A minibinder against a DUF4412 domain-containing protein

The target was a DUF4412 domain-containing protein from Bacteroidota.

Target sequence: MKYLILSVFFTAIFSCKNQNNNSTTVVSDNENDSIVFAEGRLVCSVMVTSDDSNDIKVFYDFNPHKTELFYKGDKFKMIEHGGLSLGNIILDNSNFSVYQLDTINKIAYTGEYSDLATANSQVKELMPDYYAPTVAETGESDVILGYTCKKLKIVRSGYVRANTDTYIWVTDSIIFPPARYDIETDENAVITPVPMLIGYQNGTVMRMTYAADSMQVTYEITEIQQMPLSDSLFMIPENYEIR

Starting binder sequence: MKKKLTEEEKEELKKIIEELLKIIKEHPHVSNQLLNKIRQLVIEYNSSEVVELVKELIEQFEKKRKK

In silico complex, binder last:
Amino acid sequence: MKYLILSVFFTAIFSCKNQNNNSTTVVSDNENDSIVFAEGRLVCSVMVTSDDSNDIKVFYDFNPHKTELFYKGDKFKMIEHGGLSLGNIILDNSNFSVYQLDTINKIAYTGEYSDLATANSQVKELMPDYYAPTVAETGESDVILGYTCKKLKIVRSGYVRANTDTYIWVTDSIIFPPARYDIETDENAVITPVPMLIGYQNGTVMRMTYAADSMQVTYEITEIQQMPLSDSLFMIPENYEIR
Amino acid sequence: MKKKLTEEEKEELKKIIEELLKIIKEHPHVSNQLLNKIRQLVIEYNSSEVVELVKELIEQFEKKRKK
């Protein structure tokens, strides 16, 4: 069994530079038109349609219908709503700490990014990447939350079991910081608002669709709120047992 | 459900899910993030056989986790 082969491309930040040899002085023509989302709340919403209502029920049994992601400086928090969840995740890029909060049992599992890297390595041995996925431009675009996004087709190679139509809508106009320090091509070390099913990093994914047979799944960024956040949001609550 | 899995596909998938759950158990601080790999398998296979297999394996995992 083989899974998504991830192709990682770093987004190049372009500055307009004077390539002509003549009269125009390049005064930082503009920064890249990108906005860096530094502090606030994002929401990724999930919609599923299918001719078989059991497909919809099964999908939501395992997958959240909404995910909230909170960013402040070096700290990140992710809260999943619905589905099978083992807790809320807090990451701290300043000291490479990971916390998983089990809100039902009030237990905080603590660890470091090195433990995540170890876990990801074990997953890669179990499910090695045989093929790099390719990305094809469709020539289509859409506007999502005011951002112009290019529609790209994800072409998977290798062991993708079904011929699926997977598309992403990508913009360079806003940047979500990585949830933790990106160690080169380890896409599993980065938490993004849209799931990392494809490992695409050459821009900001604002929507992803996946279709197989009559089932279609849409992930979309539905809220972007730049706002101050309390530091306490990223702390382990007082009544939690630390493990 | 959609496609029926071959017996070879079922056994391979069961082995993969069992090993993923073992990794998840060994790394409780990131277990929810690792759960995404199982969610991905459910999406990619899109079959009731896969879903029932995953539910059974997760139920066994959760019983052992609740100590």

All structures and binding effects described here were computed, not measured.

The first variant made the binder changes L21->V/K37->P. L21 had no steady target contact, while K37, in helix 2, lay against target V123. The variant ranked higher and became the working design. P37 reached target M127 and Y130 as well as V123, and binder N36, R39 and Q40 gained contacts. A compact, nonpolar ring probably suited this hydrophobic patch better than lysine, although neither change was tested alone.

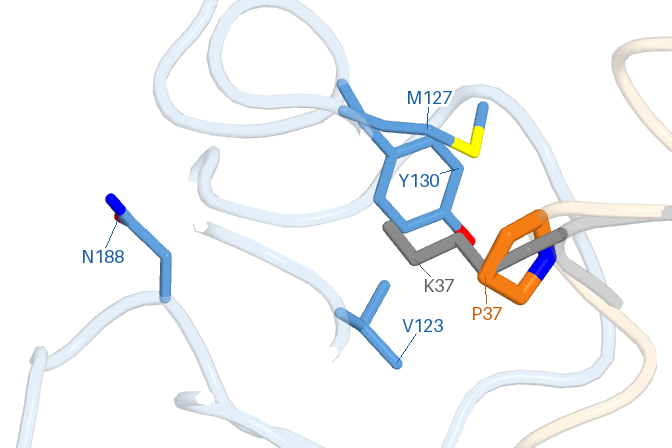
K37->P, with the old side chain in gray, the new one in orange, and target V123, M127, Y130 and N188 in blue. Dashes in these pictures mark polar contacts in a single prediction; a bond that most other predictions lack is treated as absent in the text.

H29->T replaced a binder loop histidine that lay across target V98, Y109, T110 and G111 and hydrogen-bonded to D115. Computed binding held about level, and the change was not kept. Threonine lost target G111 and D115 but hydrogen-bonded to the T110 backbone, which may have compensated.

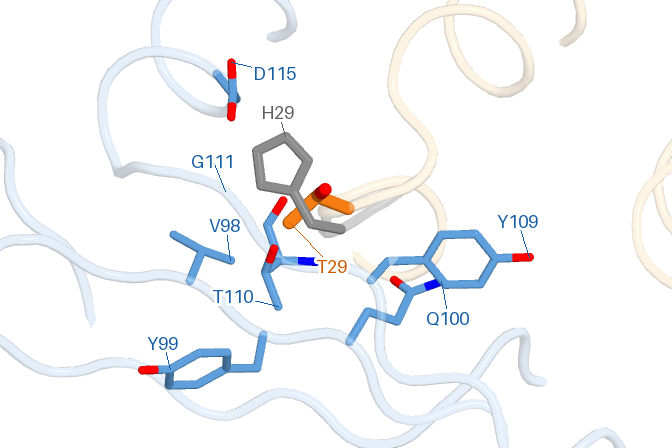
H29->T beside target V98, Y109, T110, G111 and D115.

L35->Q/V51->I changed a helix 2 leucine resting on target L84 and L86, and a helix 3 valine touching target V58. The variant underperformed in silico and was dropped. I51 added target F62, but Q35 kept only L86, and binder N32 lost its hold on that residue. A polar amide was plausibly a poor partner for the target's leucines.

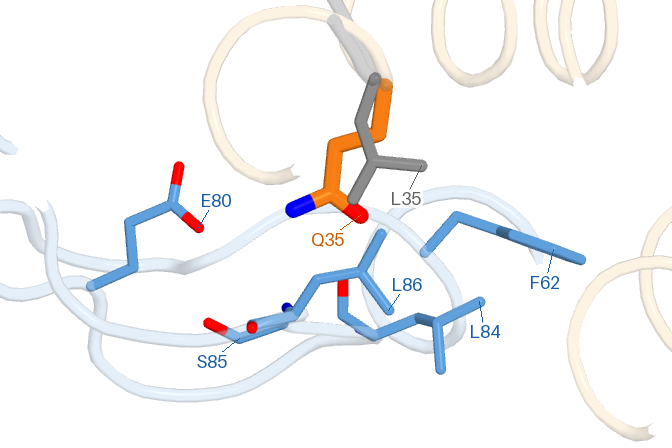
L35->Q near target F62, L84 and L86.

In V30->I/Y45->K, the binder's loop valine had contacted target V98 and L116, and its helix 2 tyrosine had grazed target R161. The ranking scarcely moved, so the working design stood. I30 added target D115 and K45 met target Y159, while binder R39 lost some packing, perhaps offsetting those gains.

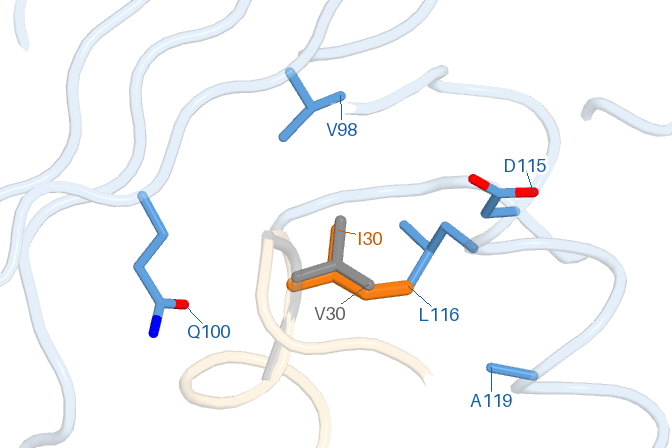
V30->I among target V98, D115 and L116.

L35->G removed the binder side chain that covered target L84 and L86. Computed binding went down, and leucine stayed. Glycine only brushed target L86, and binder P28, H29 and N32 lost hydrogen bonds to the target. Together with the glutamine variant, this suggested that nonpolar bulk here helped seat the neighboring polar contacts.

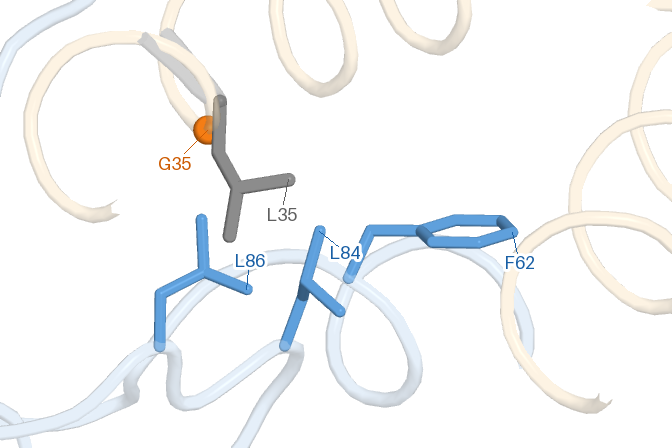
L35->G facing target F62, L84 and L86.

I23->A/R39->F altered two helices. I23, in helix 1, sat against target A119, Q122 and V123. R39, in helix 2, formed a salt bridge with target E80, hydrogen-bonded to the L84 backbone and touched N63, P64 and P195. The variant was predicted to bind far more weakly and was discarded. A23 merely grazed target Q122, while F39 met target F62, N63 and L84 but could make neither polar bond. Losing those bonds probably mattered, though thinner helix 1 packing may have shared the blame.

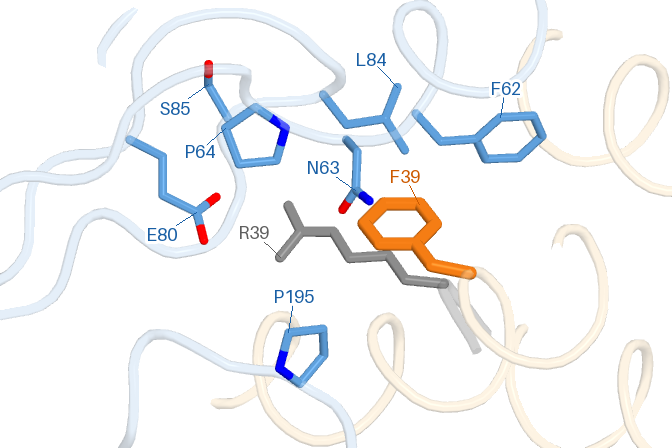
R39->F with target F62, N63, E80 and L84.

I16->A shortened a helix 1 residue that leaned on target M127. It ranked lower and was not retained. Alanine made only glancing contact with target L126, and was probably too short to cover this nonpolar surface.

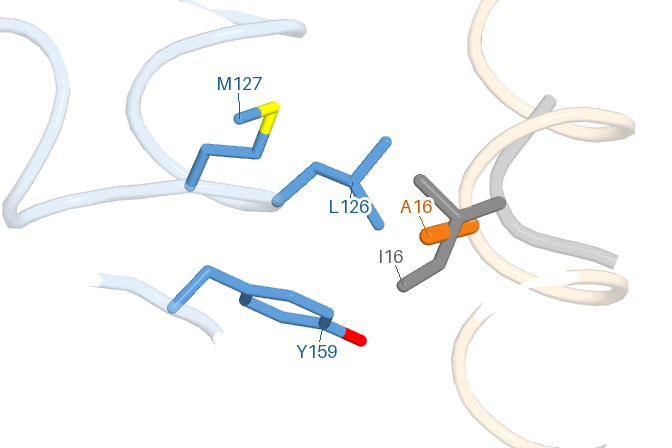
I16->A near target L126, M127 and Y159.

I23->V trimmed the binder isoleucine lying on target A119, Q122 and V123. Predicted binding was essentially unchanged, and isoleucine stayed. Valine gave up target V123 but retained A119 and Q122, so a smaller branched side chain apparently sufficed.

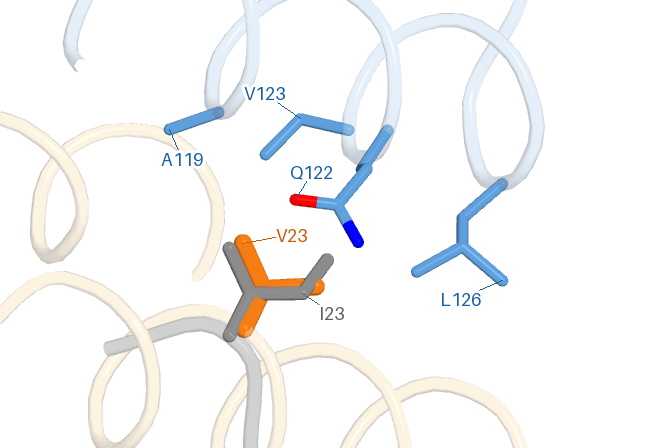
I23->V beside target A119, Q122 and V123.

E26->T/K66->R changed residues in helices 1 and 3 that only skimmed target Q122 and N105, respectively. The variant ranked alongside the working design and was set aside. T26 had no steady contact and R66 still skimmed target N105, consistent with both positions being peripheral.

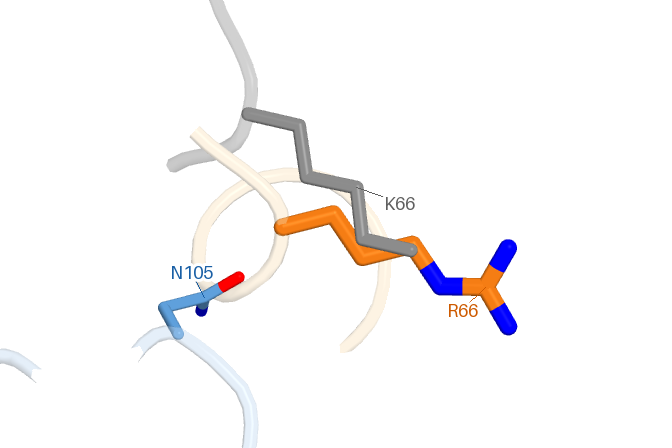
K66->R near target N105, with the old binder laid onto the new pose.

M1->K replaced the binder's first residue, whose backbone hydrogen-bonded to target D213. The change was about neutral in silico and was not adopted. Lysine barely reached D213, suggesting that this terminal bond had contributed little.

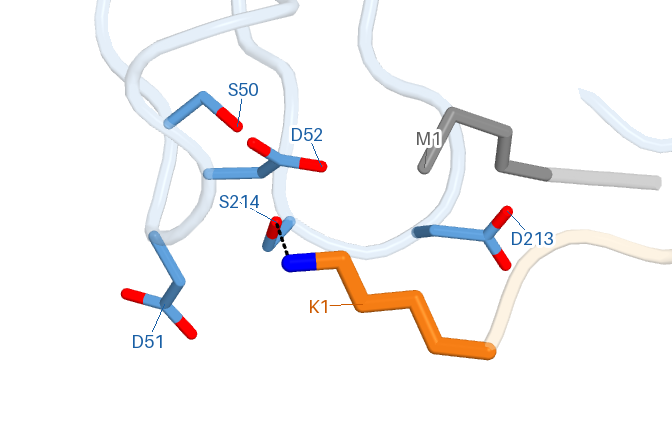
M1->K near target D52 and D213, with the old binder superposed on the new pose.

In E44->D/K66->Q, the helix 2 glutamate had lain against target Y159, V160, M196 and Y210, and the lysine had brushed target N105. Computed binding stayed much the same, and neither change was kept. D44 traded packing for hydrogen bonds, to target Y210 and through its own backbone to target R161, apparently an even exchange. Q66 remained marginal.

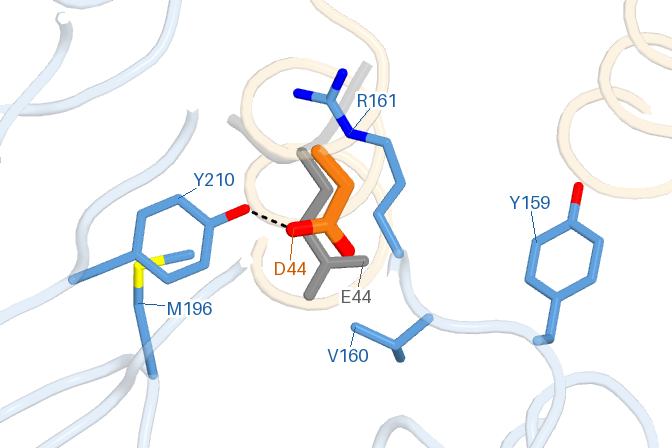
E44->D among target Y159, V160, R161, M196 and Y210.

L53->Y changed a helix 3 residue with no steady target contact. It was predicted to improve binding and joined the working design. Tyrosine had no steady contact either. Elsewhere, binder E26 gained a hydrogen bond to target Q122 and binder E62 reached target L86, while binder N36 and R39 lost contacts. The helices may have shifted, but the contacts did not clearly explain the gain.

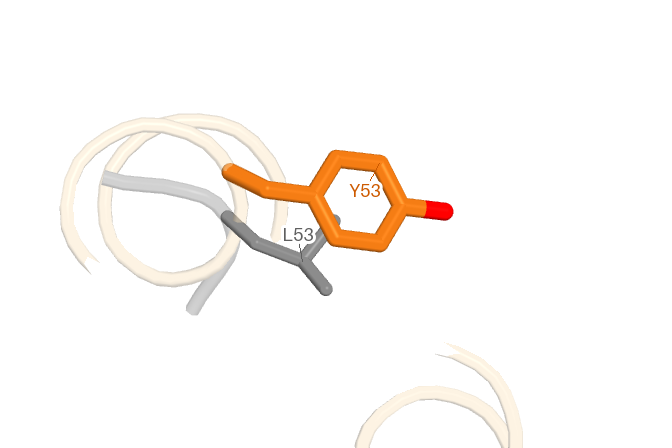
L53->Y, with no target residue close enough to be drawn.

K3->R/L13->D altered a loop lysine that grazed target R161 and a helix 1 leucine without lasting target contact. The variant ranked lower and was dropped. This was despite a new salt bridge from D13 to target R161 and a hydrogen bond to target Y159; R3 made only faint contacts. The leucine may have supported the binder's own fold in a way aspartate could not.

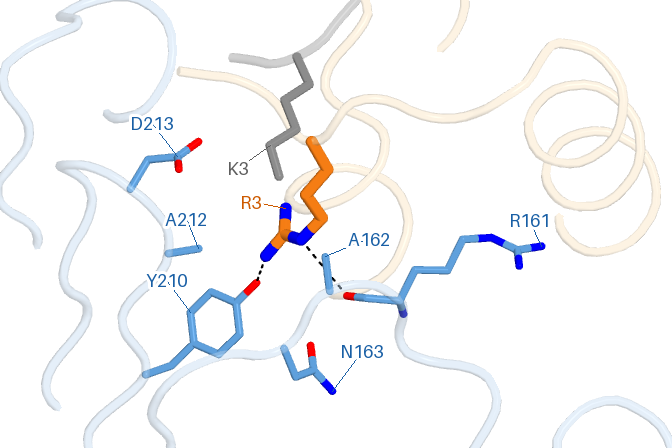
K3->R near target R161, N163 and D213.

L13->T changed that same binder leucine alone. It was predicted to impair binding, and leucine was retained. Threonine made no steady target contact and nothing changed elsewhere, so the interface offered no explanation. Both replacements were more polar and less helix-favoring than leucine, again suggesting a structural role.

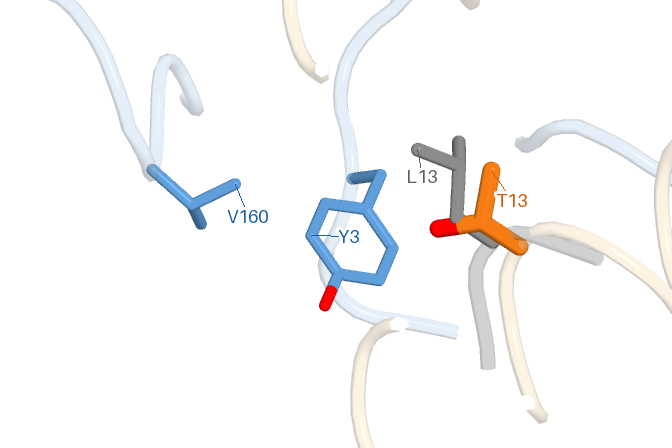
L13->T with target Y3 and V160.

Q40->L/L41->G changed neighbors in helix 2, where Q40 touched target Y130 and M196 and L41 touched target M127. Computed binding fell sharply, and the variant was discarded. L40 kept the glutamine's partners and added target Y159, but G41 lost target M127. Glycine probably left a gap and loosened the helix, although its effect was not isolated.

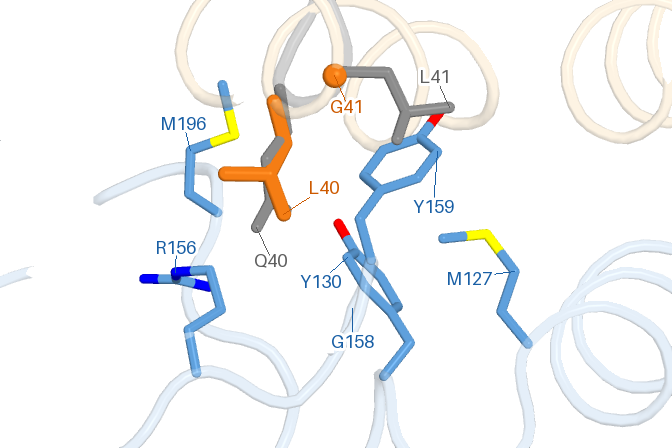
Q40->L/L41->G beside target M127, Y130, Y159 and M196.

V54->T/E62->K changed helix 3 residues resting on target F62 and L86, respectively. The variant outperformed the working design in silico and replaced it. Both new residues kept those partners, and binder N32 gained contact with target I89. Lysine may have been more welcome than glutamate near acidic target D102, but the contacts did not settle the reason or which change was responsible.

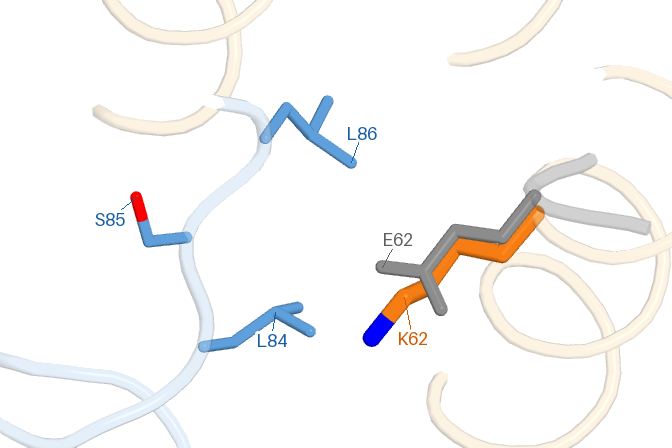
E62->K near target L84, S85 and L86.

That variant was the best overall. It carried L21->V/K37->P/L53->Y/V54->T/E62->K, ranked far higher than the start and had a confidently predicted interface.

Final binder sequence: MKKKLTEEEKEELKKIIEELVKIIKEHPHVSNQLLNPIRQLVIEYNSSEVVEYTKELIEQFKKKRKK

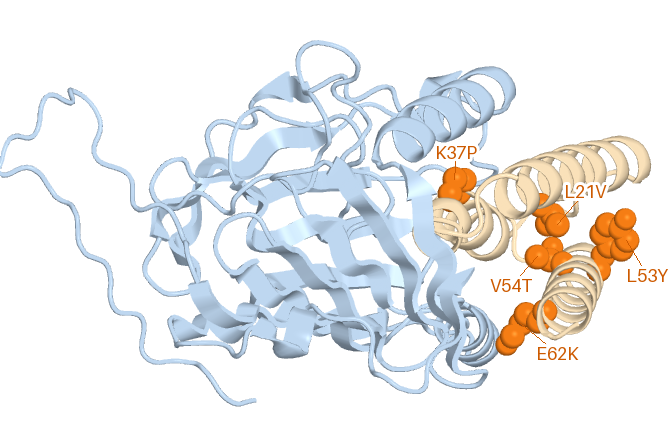
The final complex, with the target in pale blue, the binder in pale orange and side chains that differ from the start as orange spheres.

The predictions favored a binder that covered two hydrophobic patches. Binder I16, L20, I23, P37 and L41 lined the one around target V123, L126, M127, Y130 and Y159, where nonpolar side chains were preferred and valine sufficed at position 23. Binder L35, V42 and helix 3 covered the one around target F62, L84 and L86. Alongside them, binder R39 and N32 supplied polar bonds to target E80 and nearby backbone, and binder P28, S31 and N32 bonded to target Q100, although of these only R39 was ever varied.

The predictions also favored leucine at binder position 13 and tyrosine at 53, neither a steady contact, and the pairs V21 with P37 and T54 with K62. They argued against alanine at 16, glycine at 35 and small polar residues at 13. Paired changes further cautioned against glutamine at 35, glycine at 41 and losing R39 together with the bulk of I23. Added target contacts alone were no assurance of tighter predicted binding.